Side-chain substitutions in a minibinder designed against a thioesterase

The target was a thioesterase from Alphaproteobacteria, with the sequence: MSAYQREILVRFAHCDPGGIVFYPRYFEMINGIVEDWFEDAVGVSFSGMLFHRNLATPTVHFDVDFVARSAMGERLTFFLTVERMGTSSFDLRHVGTCHGEERLRCAQTLLFTDAKAMKSLPIPDDLRPRMERYLTGG

The starting minibinder had the sequence: SSLDFLISVLEYLQRNDPDFAIFVYEDFVAVAERTGPGEREVRVYRREGDGSLILLIAVRERF

The predicted pose of the binder on its target:
């Protein structure tokens, strides 16, 4: 069982005028980490999925707890795991920390689709085992 | 997008701190609610063609 890890510097552009992360910016961070995970761990970039395989992975649900504020200049460590693998959908869990302190928790549900029609498709057989490396509870 | 809509709602809530508010834009509906001292929940839904609401985003703030 593995967790995918990325560090993100909180920048000026992420923050409100008081220097605290304006929390919708976390969704941008999370989505970028998902893209990085696909490329680094699953073995396919988003551009490769879209332009060469006609695949997309839209998010169909987010559930987020913001439990502590983060400030400009802090370095957030994000951990990504897979909580569930369905036929076409999968659930990711994200935890953002700084100095060991939890700042947010996120559950994200994504769906594999045809990029043109946006109809659900099964998780591709070549991708599923690589995604399963991150499945928790195994 | 649902996320752009959420951003607009949260910008409003940053300046105005209502106990309860509903926002509507295109097929999106957002409900913002104070759920306790220092706690707020915002839910963003998409309205389907049959009139049902699909929850897309739930955010809870506990500061």
């Amino acid at each position: 069982m593995s967790a995918y890890q990325r560090e993100i510097l909180v920048r000026f552009a992420h923050c409100d005028p008081g220097g605290i992360v304006f929390y919708p910016r976390y969704f941008e961070m999370i989505n970028g980490i998902v893209e990085d995970w696909f490329e680094d761990a699953v073995g396919v970039s988003f551009s490769g999925m879209l332009f060469h395989r006609n695949l997309a992975t839209p998010t169909v649900h987010f559930d987020v707890d913001f439990v502590a504020r983060s400030a400009m200049g802090e370095r957030l460590t994000f951990f990504l795991t897979v909580e569930r693998m369905g036929t076409s959908s999968f659930d990711l869990r994200h935890v953002g920390t700084c100095h060991g302190e939890e700042r947010l928790r996120c559950a994200q549900t994504l769906l594999f689709t045809d990029a043109k029609a946006m109809k659900s498709l099964p998780i591709p057989d070549d991708l599923r085992p690589r995604m399963e490396r991150y499945l928790t509870g195994g | 997008s649902s996320l752009d809509f959420l951003i607009s709602v949260l910008e409003y809530l940053q300046r105005n701190d209502p106990d309860f508010a509903i926002f509507v834009y295109e097929d999106f509906v957002a409900v913002a609610e104070r759920t306790g001292p220092g706690e707020r929940e915002v839910r963003v839904y998409r309205r389907e063609g049959d009139g049902s609401l699909i929850l897309l985003i739930a955010v809870r703030e506990r500061f």

All structures and effects were computed rather than measured, each effect coming from a comparison of predicted interfaces.

The first candidate carried V59I, in the fourth strand of the binder, and predicted binding was unchanged. Val59 had rested against target Phe66, and isoleucine also reached target Phe27, while binder Ile57 picked up target Phe62. This extra hydrophobic contact brought no evident benefit, so the starting design remained the parent, the sequence on which the next substitution was made.

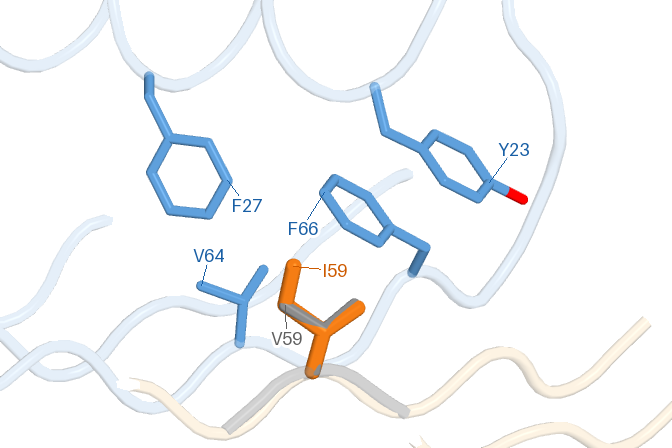
V59I beside target Tyr23, Phe27, Val64 and Phe66, with the old side chain in gray, the new one in orange and target residues in blue. These views use one predicted model apiece and draw its polar contacts as dashes; the text goes by what most predictions agree on, which may be fewer bonds.

E11L, in the first helix, made no appreciable difference to predicted binding and was not kept. Both glutamate and leucine lay against target Phe22, suggesting that the carbon portion of glutamate already served that ring about as well as a fully hydrophobic side chain.

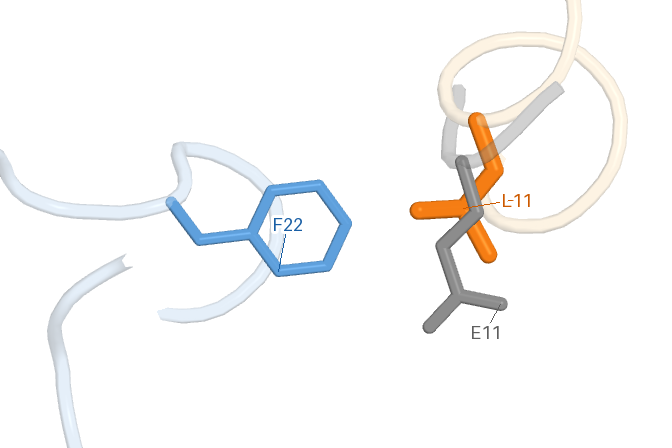
E11L beside target Phe22.

With L56R, in the fourth strand, predicted binding stayed level. The backbone hydrogen bonding between this position and target Phe62 persisted, and arginine additionally touched target Val60 and hydrogen-bonded to the backbone of target Thr59 and Val60. The cost of ordering and desolvating a long, charged side chain may have offset these additions. The parent kept Leu56.

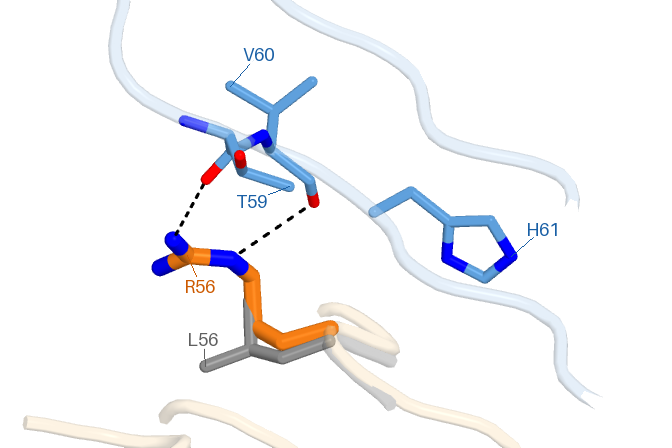
L56R with target Thr59, Val60 and His61.

The neighbouring substitution L55Y caused a large predicted loss. Leu55 had lain against target His61 and hydrogen-bonded to it through the backbone, whereas the tyrosine candidate could not be placed reliably on the target. The ring may have been too bulky for this site, although no dependable structure was available to show it.

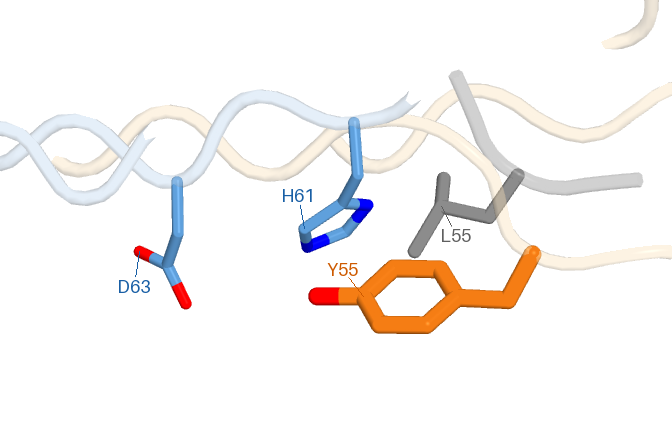
L55Y with target His61 and Asp63.

Q14V, in the first helix, was neutral for predicted binding. Valine preserved the contact with target Phe22 but gave up the hydrogen bond from Gln14 to target Asp16. Elsewhere, binder Glu11 gained a salt bridge with target Arg25 and binder Ile57 met target Phe62, which may have compensated. The substitution was set aside.

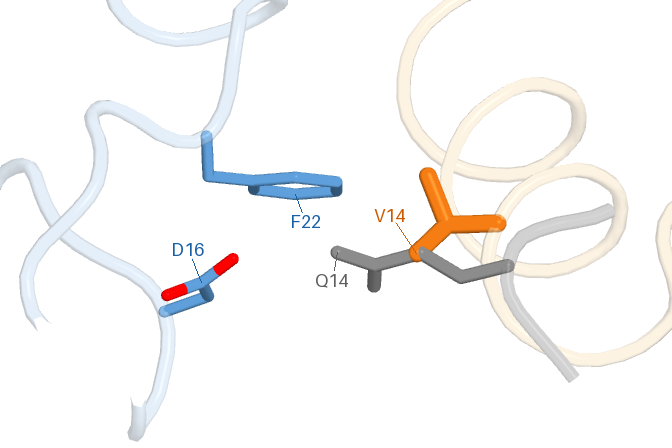
Q14V with target Asp16 and Phe22.

At the same position, Q14Y gave a predicted gain. Like glutamine, tyrosine hydrogen-bonded to target Asp16, although it did not retain the packing against target Phe22 in this model. A rigid ring may have presented a donor to the carboxylate at less cost than flexible glutamine, an option that valine lacked altogether. This candidate became the parent.

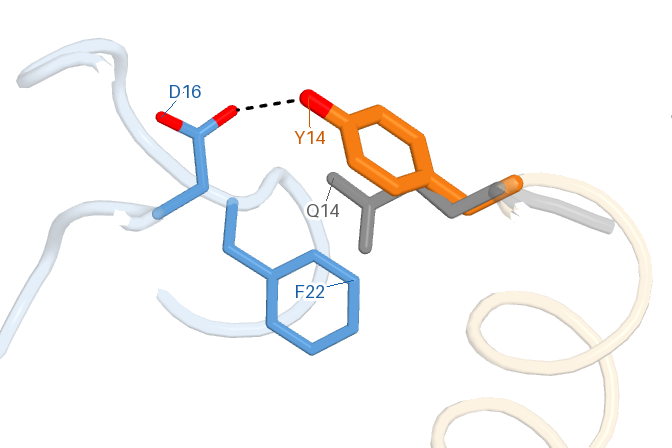
Q14Y with target Asp16 and Phe22.

On that background, E11Q sharply reduced predicted binding. Glu11 had leaned on target Phe22, but with glutamine no trustworthy arrangement of the complex emerged. Loss of the negative charge was not a sufficient explanation, since leucine had been tolerated here in the earlier parent, and the contacts left the result unexplained.

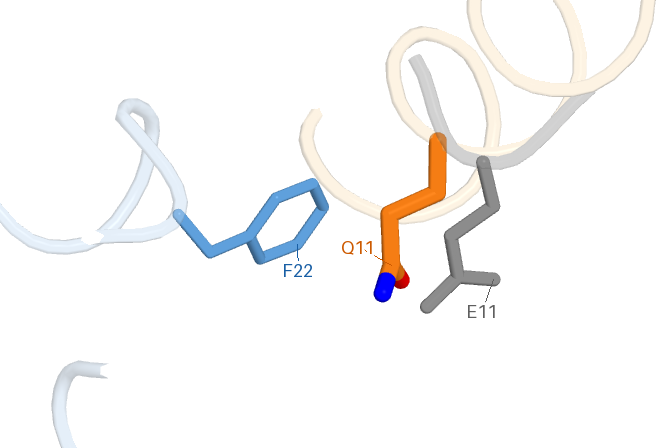
E11Q near target Phe22, with the candidate superimposed on the pose of its parent.

F63I, at the C-terminus of the binder, produced a predicted loss. In the parent, Phe63 lay against target Phe66, Ala68 and Arg69. Isoleucine found no consistent partner, and the backbone hydrogen bond between binder Leu55 and target His61 also disappeared. Hydrophobicity alone apparently could not replace the reach and flat face of the ring.

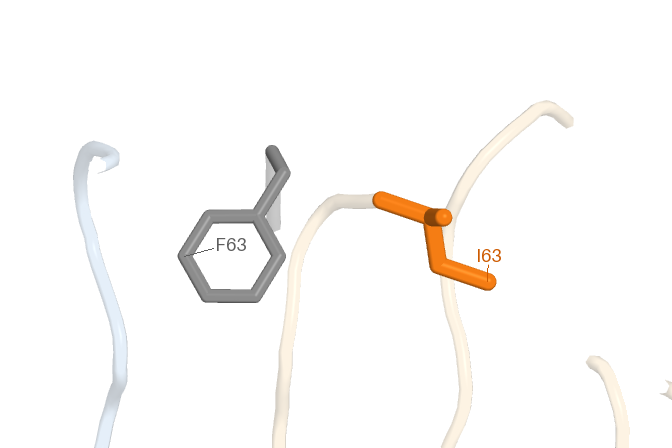
F63I, with the parent binder superimposed on the new pose and no target residue near enough to be drawn.

Predicted binding was also reduced by F63D. Aspartate lost the packing of Phe63 and formed no lasting interaction in its place, even with the positively charged target Arg69. This too pointed to a need for aromatic surface, and Phe63 was retained.

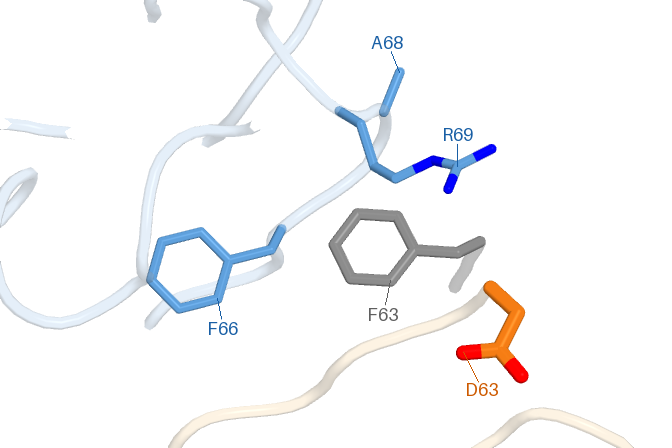
F63D with target Phe66, Ala68 and Arg69.

The candidate bearing L55Q showed a predicted loss. Where leucine had engaged target His61, glutamine left the position of the binder uncertain. Taken with the tyrosine result, this suggested that position 55 was better suited to an aliphatic side chain than to a polar or aromatic one.

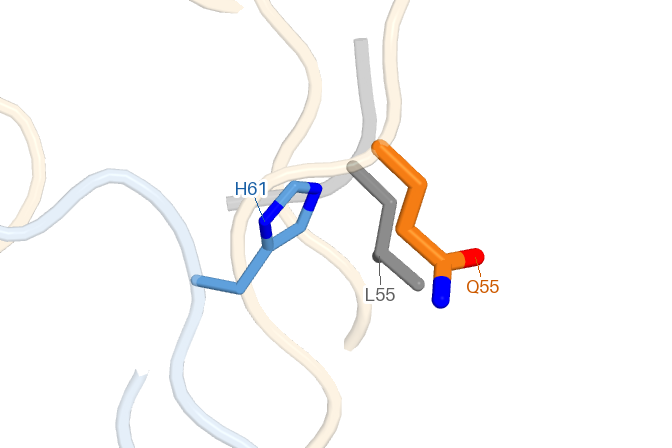
L55Q beside target His61.

L6V, in the first helix, reduced predicted binding. Leu6 had made hydrophobic contact with target Phe27, and the valine candidate had no well-defined binding mode. Valine is shorter and less favourable in a helix, and either property could have been responsible.

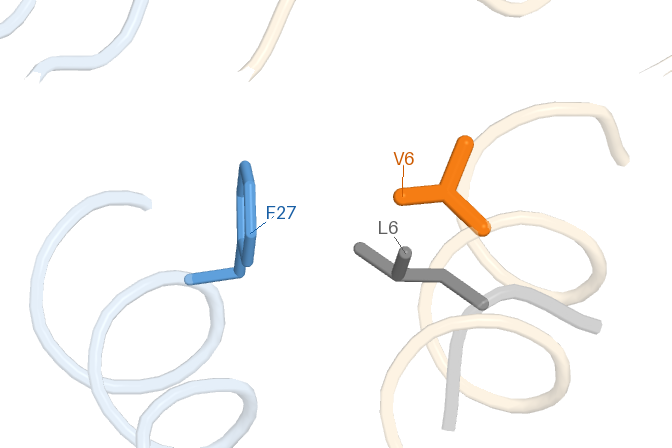
L6V beside target Phe27.

Predicted binding improved with L55I. Isoleucine gave up the interactions of leucine with target His61 and made no persistent target contact, while the binder settled into a shifted pose. Binder Ile7 now met target Glu28, binder Leu10 met target Phe27, and binder Arg40 hydrogen-bonded to target Tyr23. In exchange, binder Leu3 and Leu6 left target Phe27, and binder Leu56 lost its backbone pairing with target Phe62. The benefit therefore seemed indirect: isoleucine, aliphatic like leucine but with a stronger preference for strands, may have favoured the new arrangement. Q14Y+L55I became the parent.

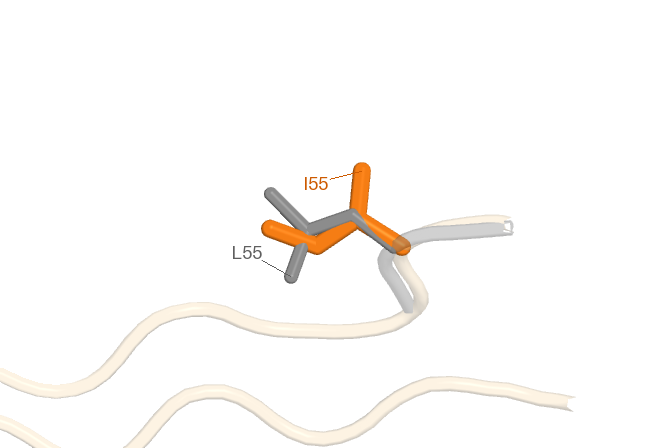
L55I, with the parent binder overlaid on the new pose and no target residue close enough to be shown.

V59L led to a large predicted loss. In the current parent, Val59 sat against target Phe27 and Phe62, whereas leucine touched Phe27 and Phe66 and the binder moved. Some earlier contacts returned, but binder Ile7, Leu10 and Tyr14 parted from target Glu28, Phe27 and Phe22, respectively. Since isoleucine had been tolerated in the starting design, this strand position may have preferred a side chain branched at the beta carbon.

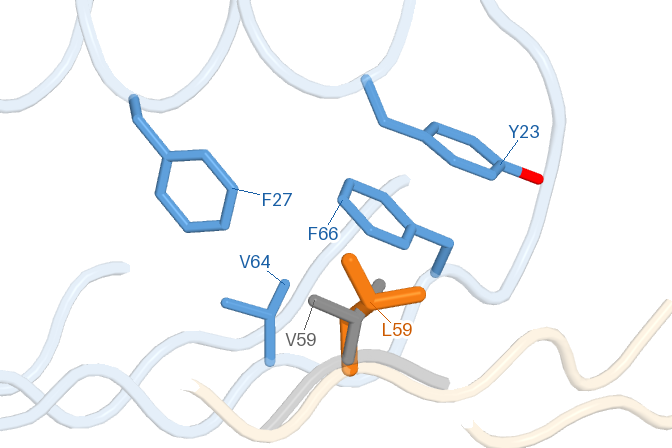
V59L with target Tyr23, Phe27, Val64 and Phe66, the parent binder being overlaid on the new pose.

In the first helix, L13F greatly reduced predicted binding. Leu13 had only grazed target Tyr23, and phenylalanine, despite its size, established no regular contact with the target. So small a change in contacts did not account for the size of the effect.

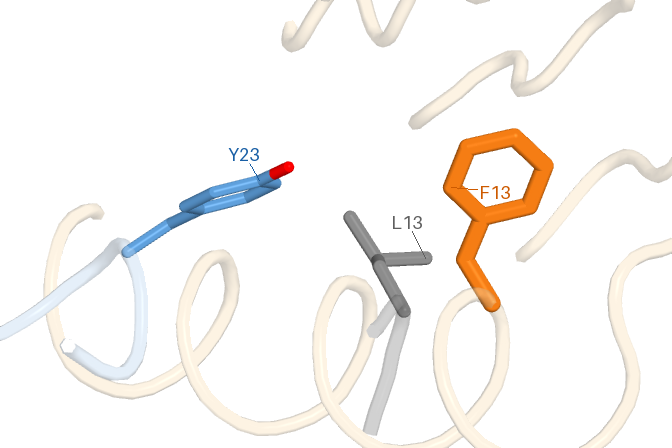
L13F beside target Tyr23.

A large predicted loss also followed F63N. Phe63, which in this parent lay against target Tyr23 and Phe66, gave way to an asparagine hydrogen-bonded to target Arg69. The binder shifted, restoring its Leu3 and Leu6 to target Phe27 but separating its Ile7, Leu10 and Tyr14 from target Glu28, Phe27 and Tyr23, respectively. As with isoleucine and aspartate, the likely cause was the removal of an aromatic anchor.

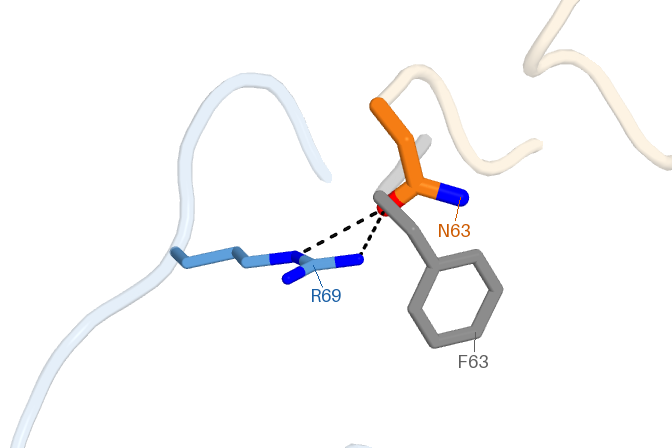
F63N beside target Arg69, with the parent binder superimposed on the new pose.

E61M, in the fourth strand, yielded a large predicted gain. Glu61 had hydrogen-bonded to target Tyr23 while lying against that residue and target Phe66. Methionine lost the hydrogen bond, kept the packing and extended it to target Phe27. A flexible, nonpolar side chain probably suited this aromatic cluster better than a carboxylate, which is costly to remove from water. Binder Arg40 lost its hydrogen bond to target Tyr23, but binder Leu3, Ile7 and Tyr14 gained packing against target Phe62, Phe27 and Asp16, respectively. The substitution was kept.

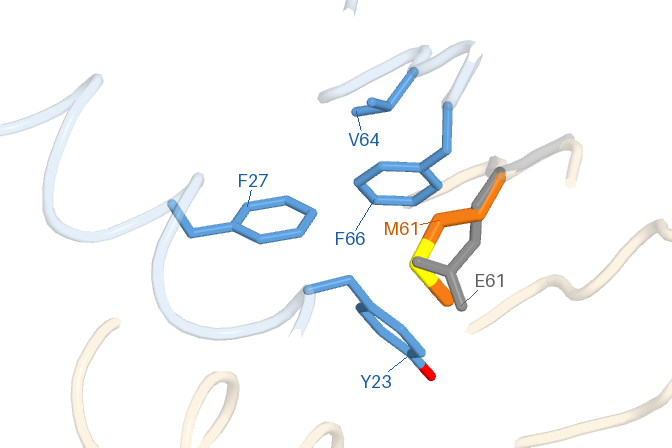
E61M with target Tyr23, Phe27, Val64 and Phe66.

The best design overall was Q14Y+L55I+E61M, which had a confidently modelled interface and showed a large predicted gain over the start. Its sequence was: SSLDFLISVLEYLYRNDPDFAIFVYEDFVAVAERTGPGEREVRVYRREGDGSLIILIAVRMRF

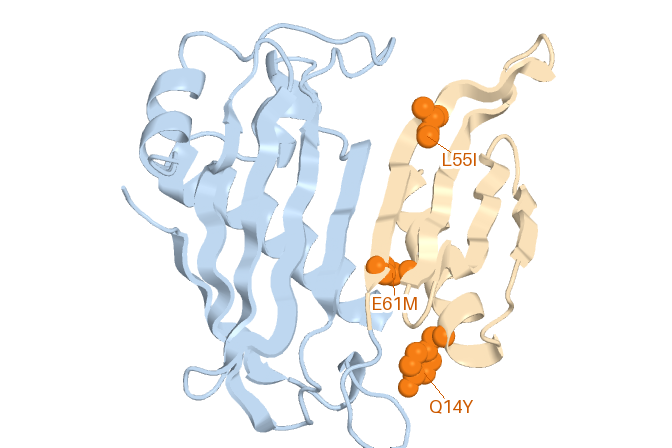
The final complex, with the target in pale blue, the binder in pale orange and the side chains that differ from the start as orange spheres.

Taken together, the predictions favoured a binder that paired a strand with the target and covered the adjacent aromatic surface. Binder Ala58, Arg60 and Arg62 made backbone hydrogen bonds along target Val60, Phe62, Val64 and Phe66, and the arginines complemented target Asp63 and Asp65. Binder Leu3, Leu6, Ile7, Leu10, Val59, Met61 and Phe63 supplied hydrophobic cover for target Tyr23, Phe27, Phe62 and Phe66. Binder Tyr14 hydrogen-bonded to target Asp16, and binder Glu11 formed a salt bridge with target Arg25.

Among the binder side chains tried, the predictions favoured an aromatic hydrogen-bond donor at position 14, beta-branched aliphatic residues at 55 and 59, a flexible nonpolar residue at 61 and an aromatic ring at 63. They disfavoured valine at 6, glutamine at 11, phenylalanine at 13, tyrosine or glutamine at 55, leucine at 59, and any of the aliphatic or polar replacements tried for Phe63.